User: The target is the archaeal molybdenum cofactor biosynthesis protein MoaE: MIALRRTRIDVEAVLDTVRRQDAGAVAVFLGTVRADPGVRALDYEVFGPMARAKLREVADAARARFGVLAMSIVHRLGHVPLGEDAVVIACSAPHRAAAFEACAWTMDEVKRIVPIWKSELPPSPAKARARKRRKDRAGPRRPRASPPRRG

The starting nanobody is: QVQLQESGGGLVQAGGSLRLSCTASGRTFDIRYMGWFRQAPGKEREFVATVHGTVDSTDYADSVKGRFTISRDNAKNTVYLQMNSLKPEDTAVYYCAAIVSESSLYAGSKLYWGQGTQVTVSS

Modelled complex:
Amino acid sequence: MIALRRTRIDVEAVLDTVRRQDAGAVAVFLGTVRADPGVRALDYEVFGPMARAKLREVADAARARFGVLAMSIVHRLGHVPLGEDAVVIACSAPHRAAAFEACAWTMDEVKRIVPIWKSELPPSPAKARARKRRKDRAGPRRPRASPPRRG
Amino acid sequence: QVQLQESGGGLVQAGGSLRLSCTASGRTFDIRYMGWFRQAPGKEREFVATVHGTVDSTDYADSVKGRFTISRDNAKNTVYLQMNSLKPEDTAVYYCAAIVSESSLYAGSKLYWGQGTQVTVSS
Repeated sequence: MIALRRTRIDVEAVLDTVRRQDAGAVAVFLGTVRADPGVRALDYEVFGPMARAKLREVADAARARFGVLAMSIVHRLGHVPLGEDAVVIACSAPHRAAAFEACAWTMDEVKRIVPIWKSELPPSPAKARARKRRKDRAGPRRPRASPPRRG
Repeated sequence: QVQLQESGGGLVQAGGSLRLSCTASGRTFDIRYMGWFRQAPGKEREFVATVHGTVDSTDYADSVKGRFTISRDNAKNTVYLQMNSLKPEDTAVYYCAAIVSESSLYAGSKLYWGQGTQVTVSS
């Protein structure tokens, strides 16, 4: 399964898509929104129509590189609250080493080549109301939030 | 941390050509994608074209395929949009945009915008 969703990701449904009788392992990565100072939520969007095609390219490359049996990548778009999943990567393989390596490698590639971006949403209702007014898009978004934290 | 400056907009007759430029400054080695969006009066912003920061990978909106070409000069941190066979419906403010990698346990990128440049195509 390669999908972009605007709703909460059903992780068990994603895992079910990669279960195989010839698989001895399933590995999963959950990218969750963590609490950083000044961050209430993240807003995820895509840069162009190619994001799903790039996700598929990453999955195909992971299968070729690690010999995995099945792989699913689901990325959430729109508003993602603290503690909720923004991305789920699931893969199955005959043995655990290939499953773990493919899962980790896949997340690194998604980060490198898939044109998905995030914005930090501050706890300001006034900004949300200003965004509701119909207006020219001449006012592009500016990086006003704190830098993402590195743990 | 990345600033984008567009140039090359203006007034042109239908069937004519323009070349837009966008120069990035700041921490430019983290740029994964650069490209163009446009917004016509009374319409939502729409994707036009993009190019990957390091590999030859481009994409276009269907409405501009075959007429517009995106290219980059990494030595100058500049992307170009060559717009040929322009039509009145191409009239819009054109925005440069860049997706920049973030170093995090949790994958993500940040989007930066230029100020916009007006393109007007007259009949």

How does it sit?

Expert: All structures and effects here are computed, with no experiment to confirm them. Numbering runs sequentially along each chain, without an antibody scheme.

Binder Tyr33 in CDR1 nestles among target Phe47, Met50, Ile113 and Pro115, hydrogen bonding to the Ile113 backbone. Binder Phe37, Thr50, Ala97 and Ile99 also surround target Phe47. In CDR3, Ser109 pairs backbones with target Lys118, and Ala107 rests against target Lys111.

User: What does Glu102Asp/Ala107Phe do?

Expert: The predicted effect is strongly positive, making this candidate the incumbent. The pose shifts, and position 107 trades target Lys111 for Val87 and Met107, greasy surfaces suited to a phenyl ring. Binder His52 and Ser109 gain hydrogen bonds to the target backbone. Asp102 only grazes the target, so the ring is the likelier, though unproven, cause.

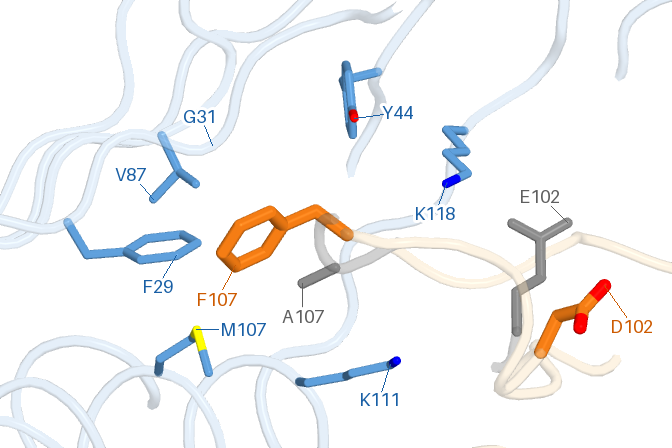
Ala107Phe/Glu102Asp near target Val87, Met107 and Lys111, with old side chains gray, new ones orange and target residues blue. In every panel, a dashed line is a polar contact in that particular model; a bond that most other predictions lack is treated as absent in the text.

User: What about Met34Lys/Ser101Trp/Leu105Val/Tyr106Leu?

Expert: Its predicted effect is strongly negative, with no reliable pose. Binder Leu105 had leaned on target Lys118, while the other three made only glancing contact. Met34 normally faces a nanobody's core, where lysine could be disruptive, but no single replacement can be blamed.

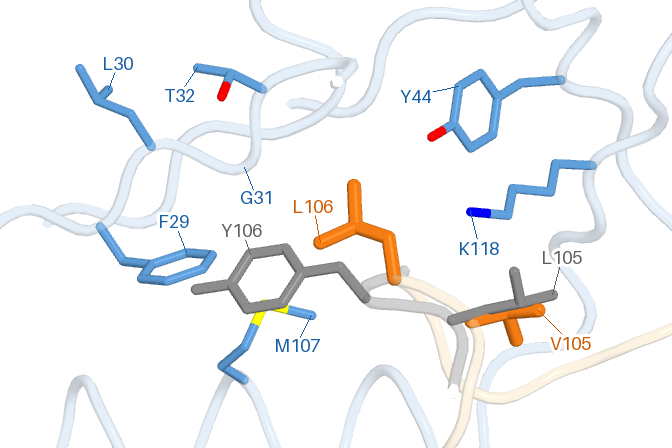
Tyr106Leu/Leu105Val near target Phe29, Tyr44 and Lys118.

User: And Ser109Thr/Tyr112Arg?

Expert: This is strongly negative too, and the predicted placement is uncertain. Binder Ser109 had paired backbones with target Ile116 and Lys118, whereas Tyr112 had no consistent contact. Threonine's branch might crowd that pairing.

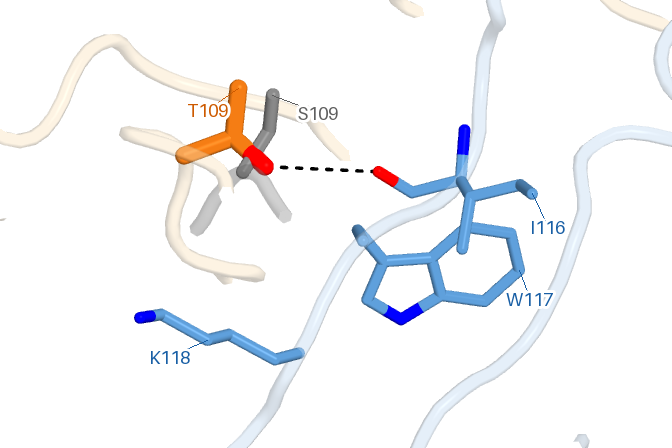
Ser109Thr beside target Ile116, Trp117 and Lys118.

User: How does Ser104Asp/Leu105Ser fare?

Expert: The predicted effect is positive, and it becomes the incumbent. Locally, little explains why: position 104 loses a backbone hydrogen bond to target Arg34, and 105 stops packing against target Lys118. Elsewhere, binder Asp59 gains a salt bridge to target Lys54, and binder Phe37 reaches target Pro143.

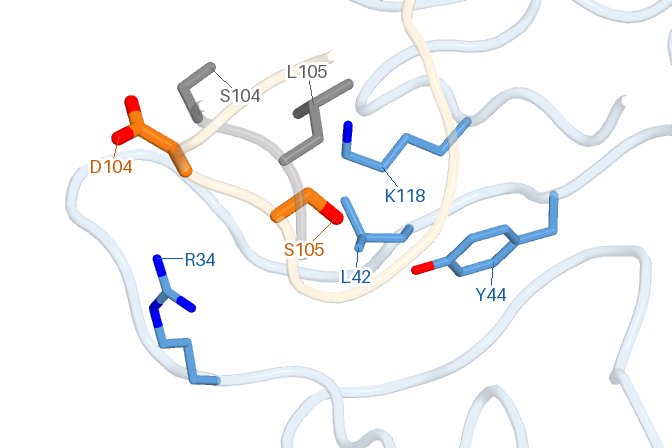
Leu105Ser/Ser104Asp near target Arg34, Tyr44 and Lys118.

User: What happens with Arg32Asn/Gly108Asp?

Expert: The prediction is negative. Binder Asn32 hydrogen bonds to the target Lys111 backbone, and Asp108 engages target Tyr44 and forms a salt bridge with Lys118. However, the pose moves, separating binder Thr50 from target Met50 and binder His52 from target Ile113. New polar bonds need not mean a better interface.

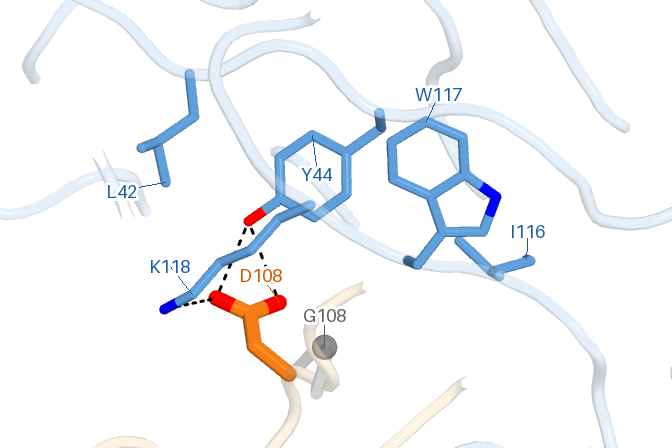
Gly108Asp near target Tyr44 and Lys118.

User: And Ile99Met/Tyr106Asp/Ser109Asn/Lys110Val?

Expert: A positive predicted effect makes this the incumbent. In a shifted pose, binder Met99 keeps isoleucine's contacts with target Phe47, Pro115 and Trp117, while position 106 leaves target Phe29. Binder Asn109 keeps the backbone pairing with target Lys118, loses that with Ile116, and bonds to the Lys111 backbone. Binder Val110 packs against target Lys118. Removing a positive charge there may help, though credit cannot be divided.

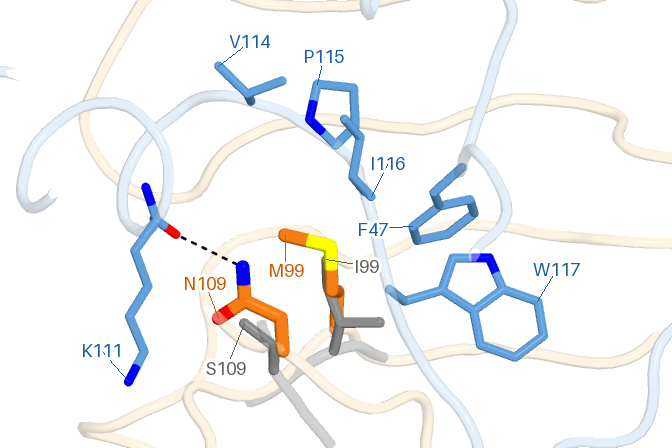
Ile99Met/Ser109Asn near target Phe47, Lys111 and Trp117, with the old binder overlaid on the new pose.

User: What does Tyr33Trp/Gly108Asp give?

Expert: The predicted effect is neutral, so the incumbent stays. Binder Trp33 preserves tyrosine's contacts and adds target Lys54, while Asp108 again engages target Tyr44 and Lys118. Binder Phe107 loses target Tyr44 and Ala86, perhaps cancelling those gains.

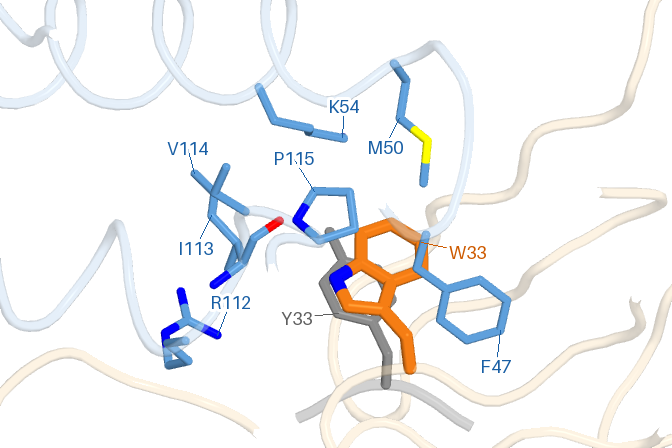
Tyr33Trp among target Phe47, Met50, Lys54 and Ile113.

User: And Tyr33Trp/His52Phe?

Expert: That pairing has a large negative predicted effect. Binder Phe52 cannot make histidine's hydrogen bond to the target Arg112 backbone. The pose shifts, and Trp33 loses target Met50 and Ile113. Since the previous candidate tolerated tryptophan, suspicion falls on Phe52 or the two bulky rings together.

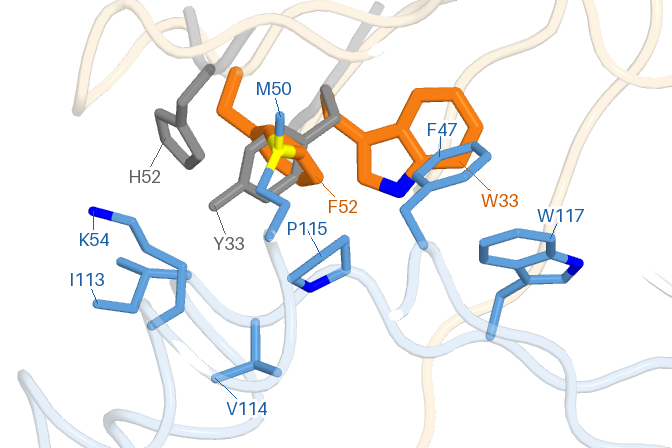
Tyr33Trp/His52Phe near target Phe47, Met50 and Pro115.

User: What about Tyr33Ser/Thr50Asp/Ser101Ala/Leu111Met?

Expert: The predicted effect is strongly negative. Binder positions 33, 50 and 111 all let go of target Phe47, and Ala101 cannot keep serine's hydrogen bond to target Lys111. Small or charged side chains are probably poor cover for this hydrophobic patch.

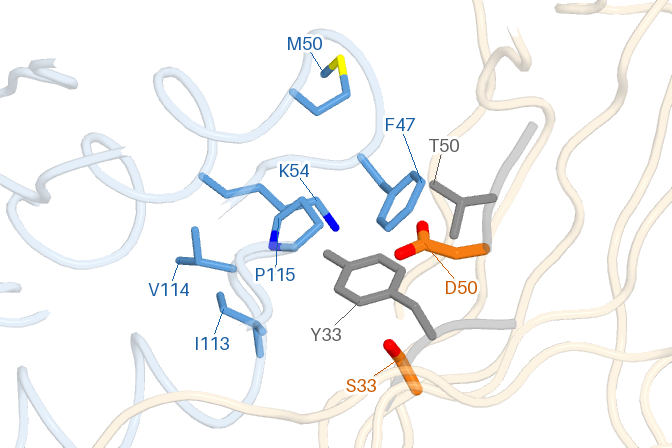
Tyr33Ser/Thr50Asp near target Phe47, Met50 and Ile113.

User: How does Tyr33His/Ser101Val/Asp104Glu/Ser105Gly do?

Expert: It comes out strongly negative in the prediction. Binder His33 keeps the backbone hydrogen bond but no longer packs against target Met50 or Ile113. CDR3 also loses polar links: Ser101 to target Lys111, Ser105 to target Lys111 and Lys118, and the salt bridge that Asp104 makes with target Arg34 in the incumbent.

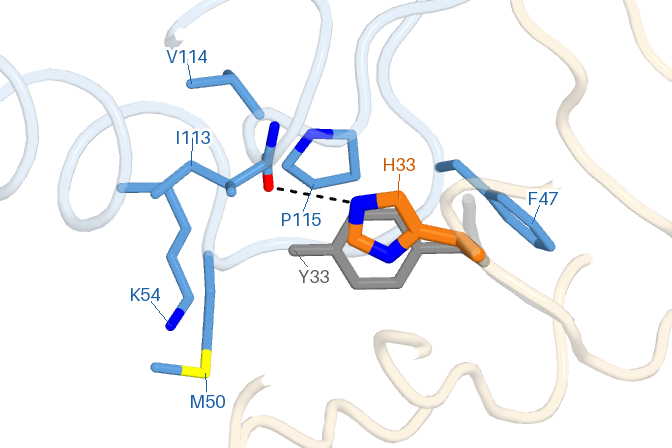
Tyr33His among target Phe47, Met50, Ile113 and Pro115.

User: And Tyr33His/Ser57Glu?

Expert: Again the predicted effect is large and negative. Binder His33 sheds the same packing, suggesting that its ring is too small or polar. Binder Glu57 turns a hydrogen bond with target Lys54 into a salt bridge, but sits near the target's own Glu57, which may repel it.

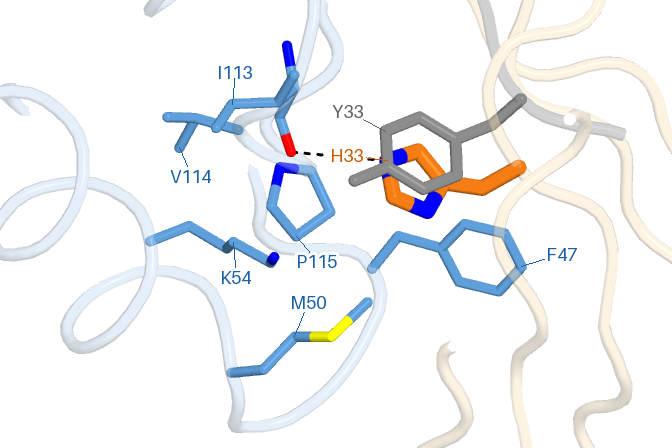
Tyr33His near target Met50, Lys54 and Ile113.

User: What does Phe107Lys/Gly108Thr do?

Expert: Its predicted effect is negative. In the incumbent, binder Phe107 lies against target Phe29, Gly31, Thr32, Tyr44, Ala86, Val87 and Met107. Lysine retains only Gly31 and a bond to the Thr32 backbone, while binder Thr108 meets target Tyr44. A charged chain seems ill suited to this largely nonpolar pocket.

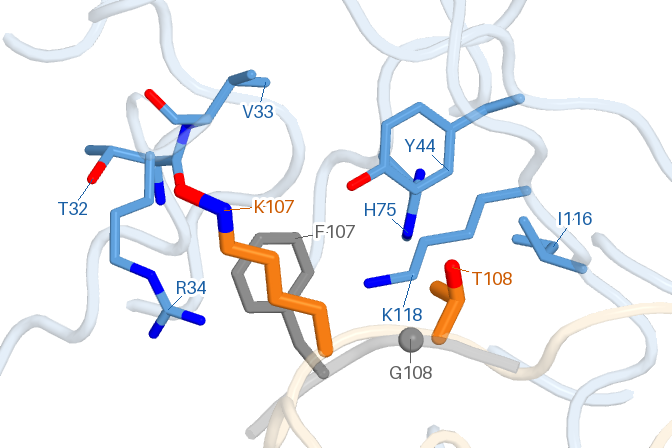
Phe107Lys/Gly108Thr near target Thr32, Arg34 and Tyr44.

User: And Ser101Gln/Asn109Ile?

Expert: The prediction is strongly negative and yields no trustworthy pose. Both original residues hydrogen bonded to target Lys111, and binder Asn109 also paired with the target Lys118 backbone. Isoleucine, like threonine earlier, branches close to the backbone and may fit badly, though neither appears alone.

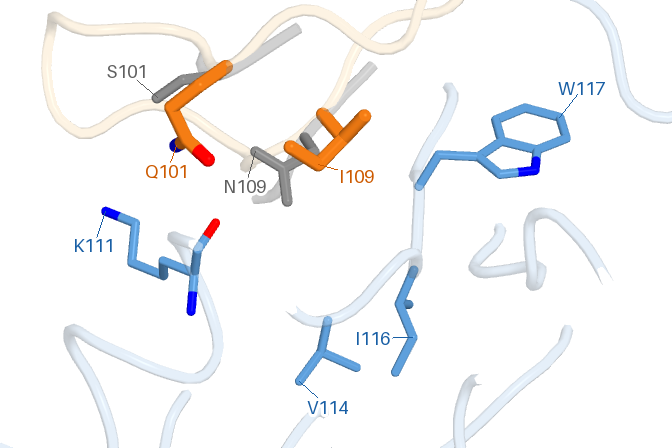
Asn109Ile/Ser101Gln near target Lys111, Ile116 and Trp117.

User: What about Arg32Thr/Tyr33Phe/His52Leu/Val110Glu?

Expert: These have a strongly negative predicted effect. Binder Phe33 keeps the packing, but it and Leu52 lose the hydrogen bonds to the backbones of target Ile113 and Arg112, which probably matters. Binder Thr32 only brushes target Arg112. Binder Glu110 forms salt bridges with target Lys118 and Lys127, yet lies near target Glu120.

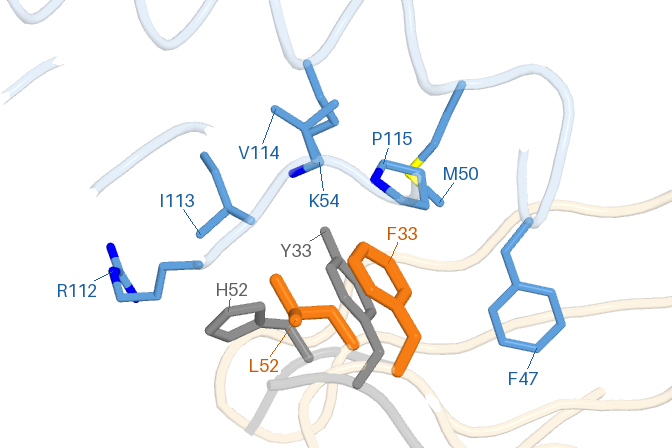
Tyr33Phe/His52Leu near target Arg112 and Ile113.

User: How does Asp102Tyr/Val110Leu fare?

Expert: The predicted effect is strongly negative. Binder Leu110 packs against target Lys118 as valine does, but Tyr102 forfeits the salt bridge that Asp102 makes with that lysine in the incumbent. The pose shifts, and binder Asp104 loses its bridge to target Arg34. The missing acid is the likelier cause.

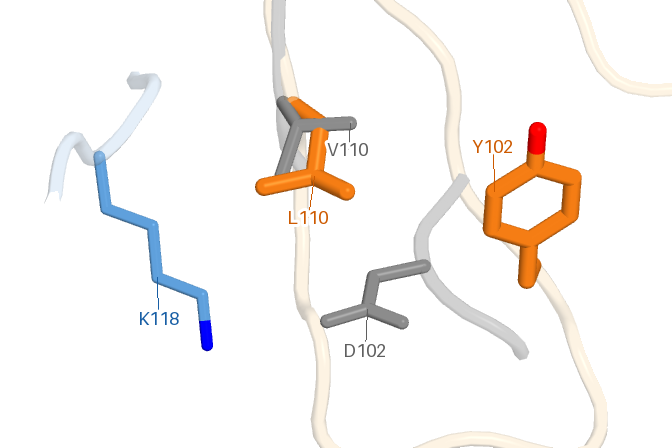
Asp102Tyr/Val110Leu beside target Lys118, with the old binder overlaid on the new pose.

User: And Val55Ile/Phe107Leu?

Expert: The predicted effect is about nil, leaving the incumbent in place. Binder Leu107 still packs against target Phe29, Gly31 and Thr32 but misses the rest of the pocket. Binder Ile55 settles against target Ile113, which may compensate.

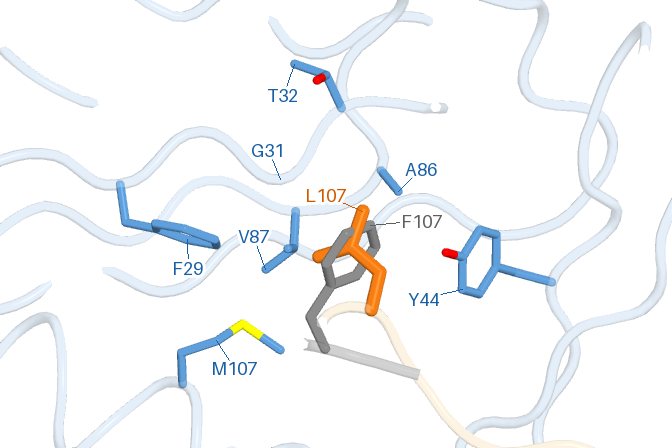
Phe107Leu among target Phe29, Gly31, Thr32 and Val87.

User: What does Asp106Thr/Leu111His do?

Expert: A large negative effect is predicted. Binder Leu111 touches both target Phe47 and Trp117, whereas the more polar histidine keeps only Trp117. Position 106 had little contact to lose, although its charge may have suited nearby target Lys111. Binder Ser101 also loses its hydrogen bond to that lysine.

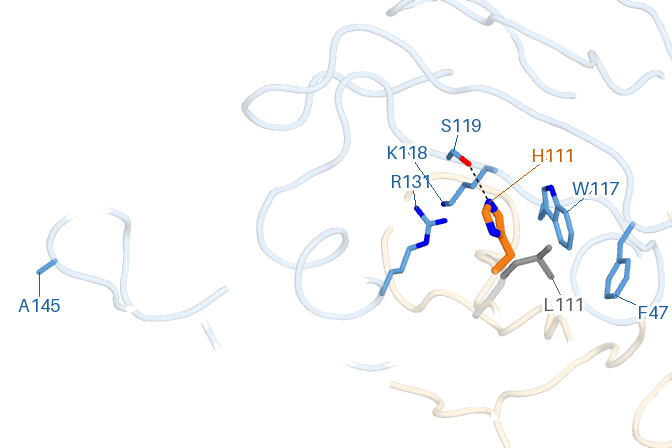
Leu111His near target Phe47 and Trp117.

User: Which design stands best, and what does this target want?

Expert: The best carries Ile99Met/Glu102Asp/Ser104Asp/Leu105Ser/Tyr106Asp/Ala107Phe/Ser109Asn/Lys110Val. Its modelled interface is confident and much better than the starting one: QVQLQESGGGLVQAGGSLRLSCTASGRTFDIRYMGWFRQAPGKEREFVATVHGTVDSTDYADSVKGRFTISRDNAKNTVYLQMNSLKPEDTAVYYCAAMVSDSDSDFGNVLYWGQGTQVTVSS

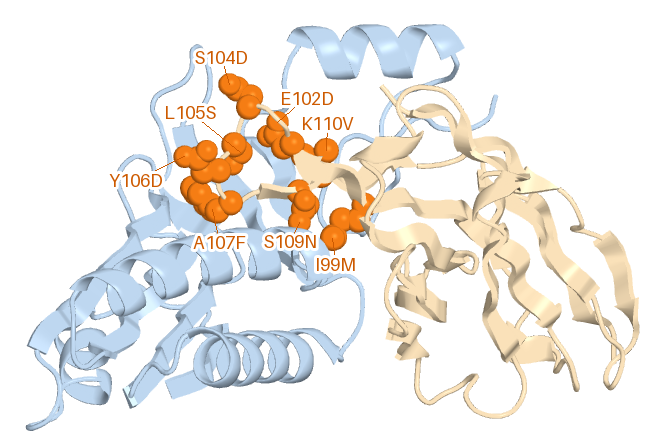
The final complex, with the target pale blue, the binder pale orange and side chains that differ from the start as orange spheres.

The predictions favor covering two hydrophobic areas. Around target Phe47 and Pro115, they favor a large aromatic able to donate a hydrogen bond at binder position 33, with nonpolar chains at 99 and 111. In the pocket by target Phe29 and Val87, they favor phenylalanine at 107, with leucine tolerated alongside Val55Ile.

Polar contacts complete the interface: binder His52 bonds to the target Arg112 backbone, Asn109 pairs with the target Lys118 backbone, and Ser101, Asp102, Asp104 and Ser105 meet target Lys111, Lys118 and Arg34.

The predictions disfavor smaller side chains at binder position 33, nonpolar ones at 52, lysine at 107, threonine or isoleucine at 109, removing the acid at 102, and adding acids beside target glutamates. Every candidate combines replacements, so these preferences remain inferences.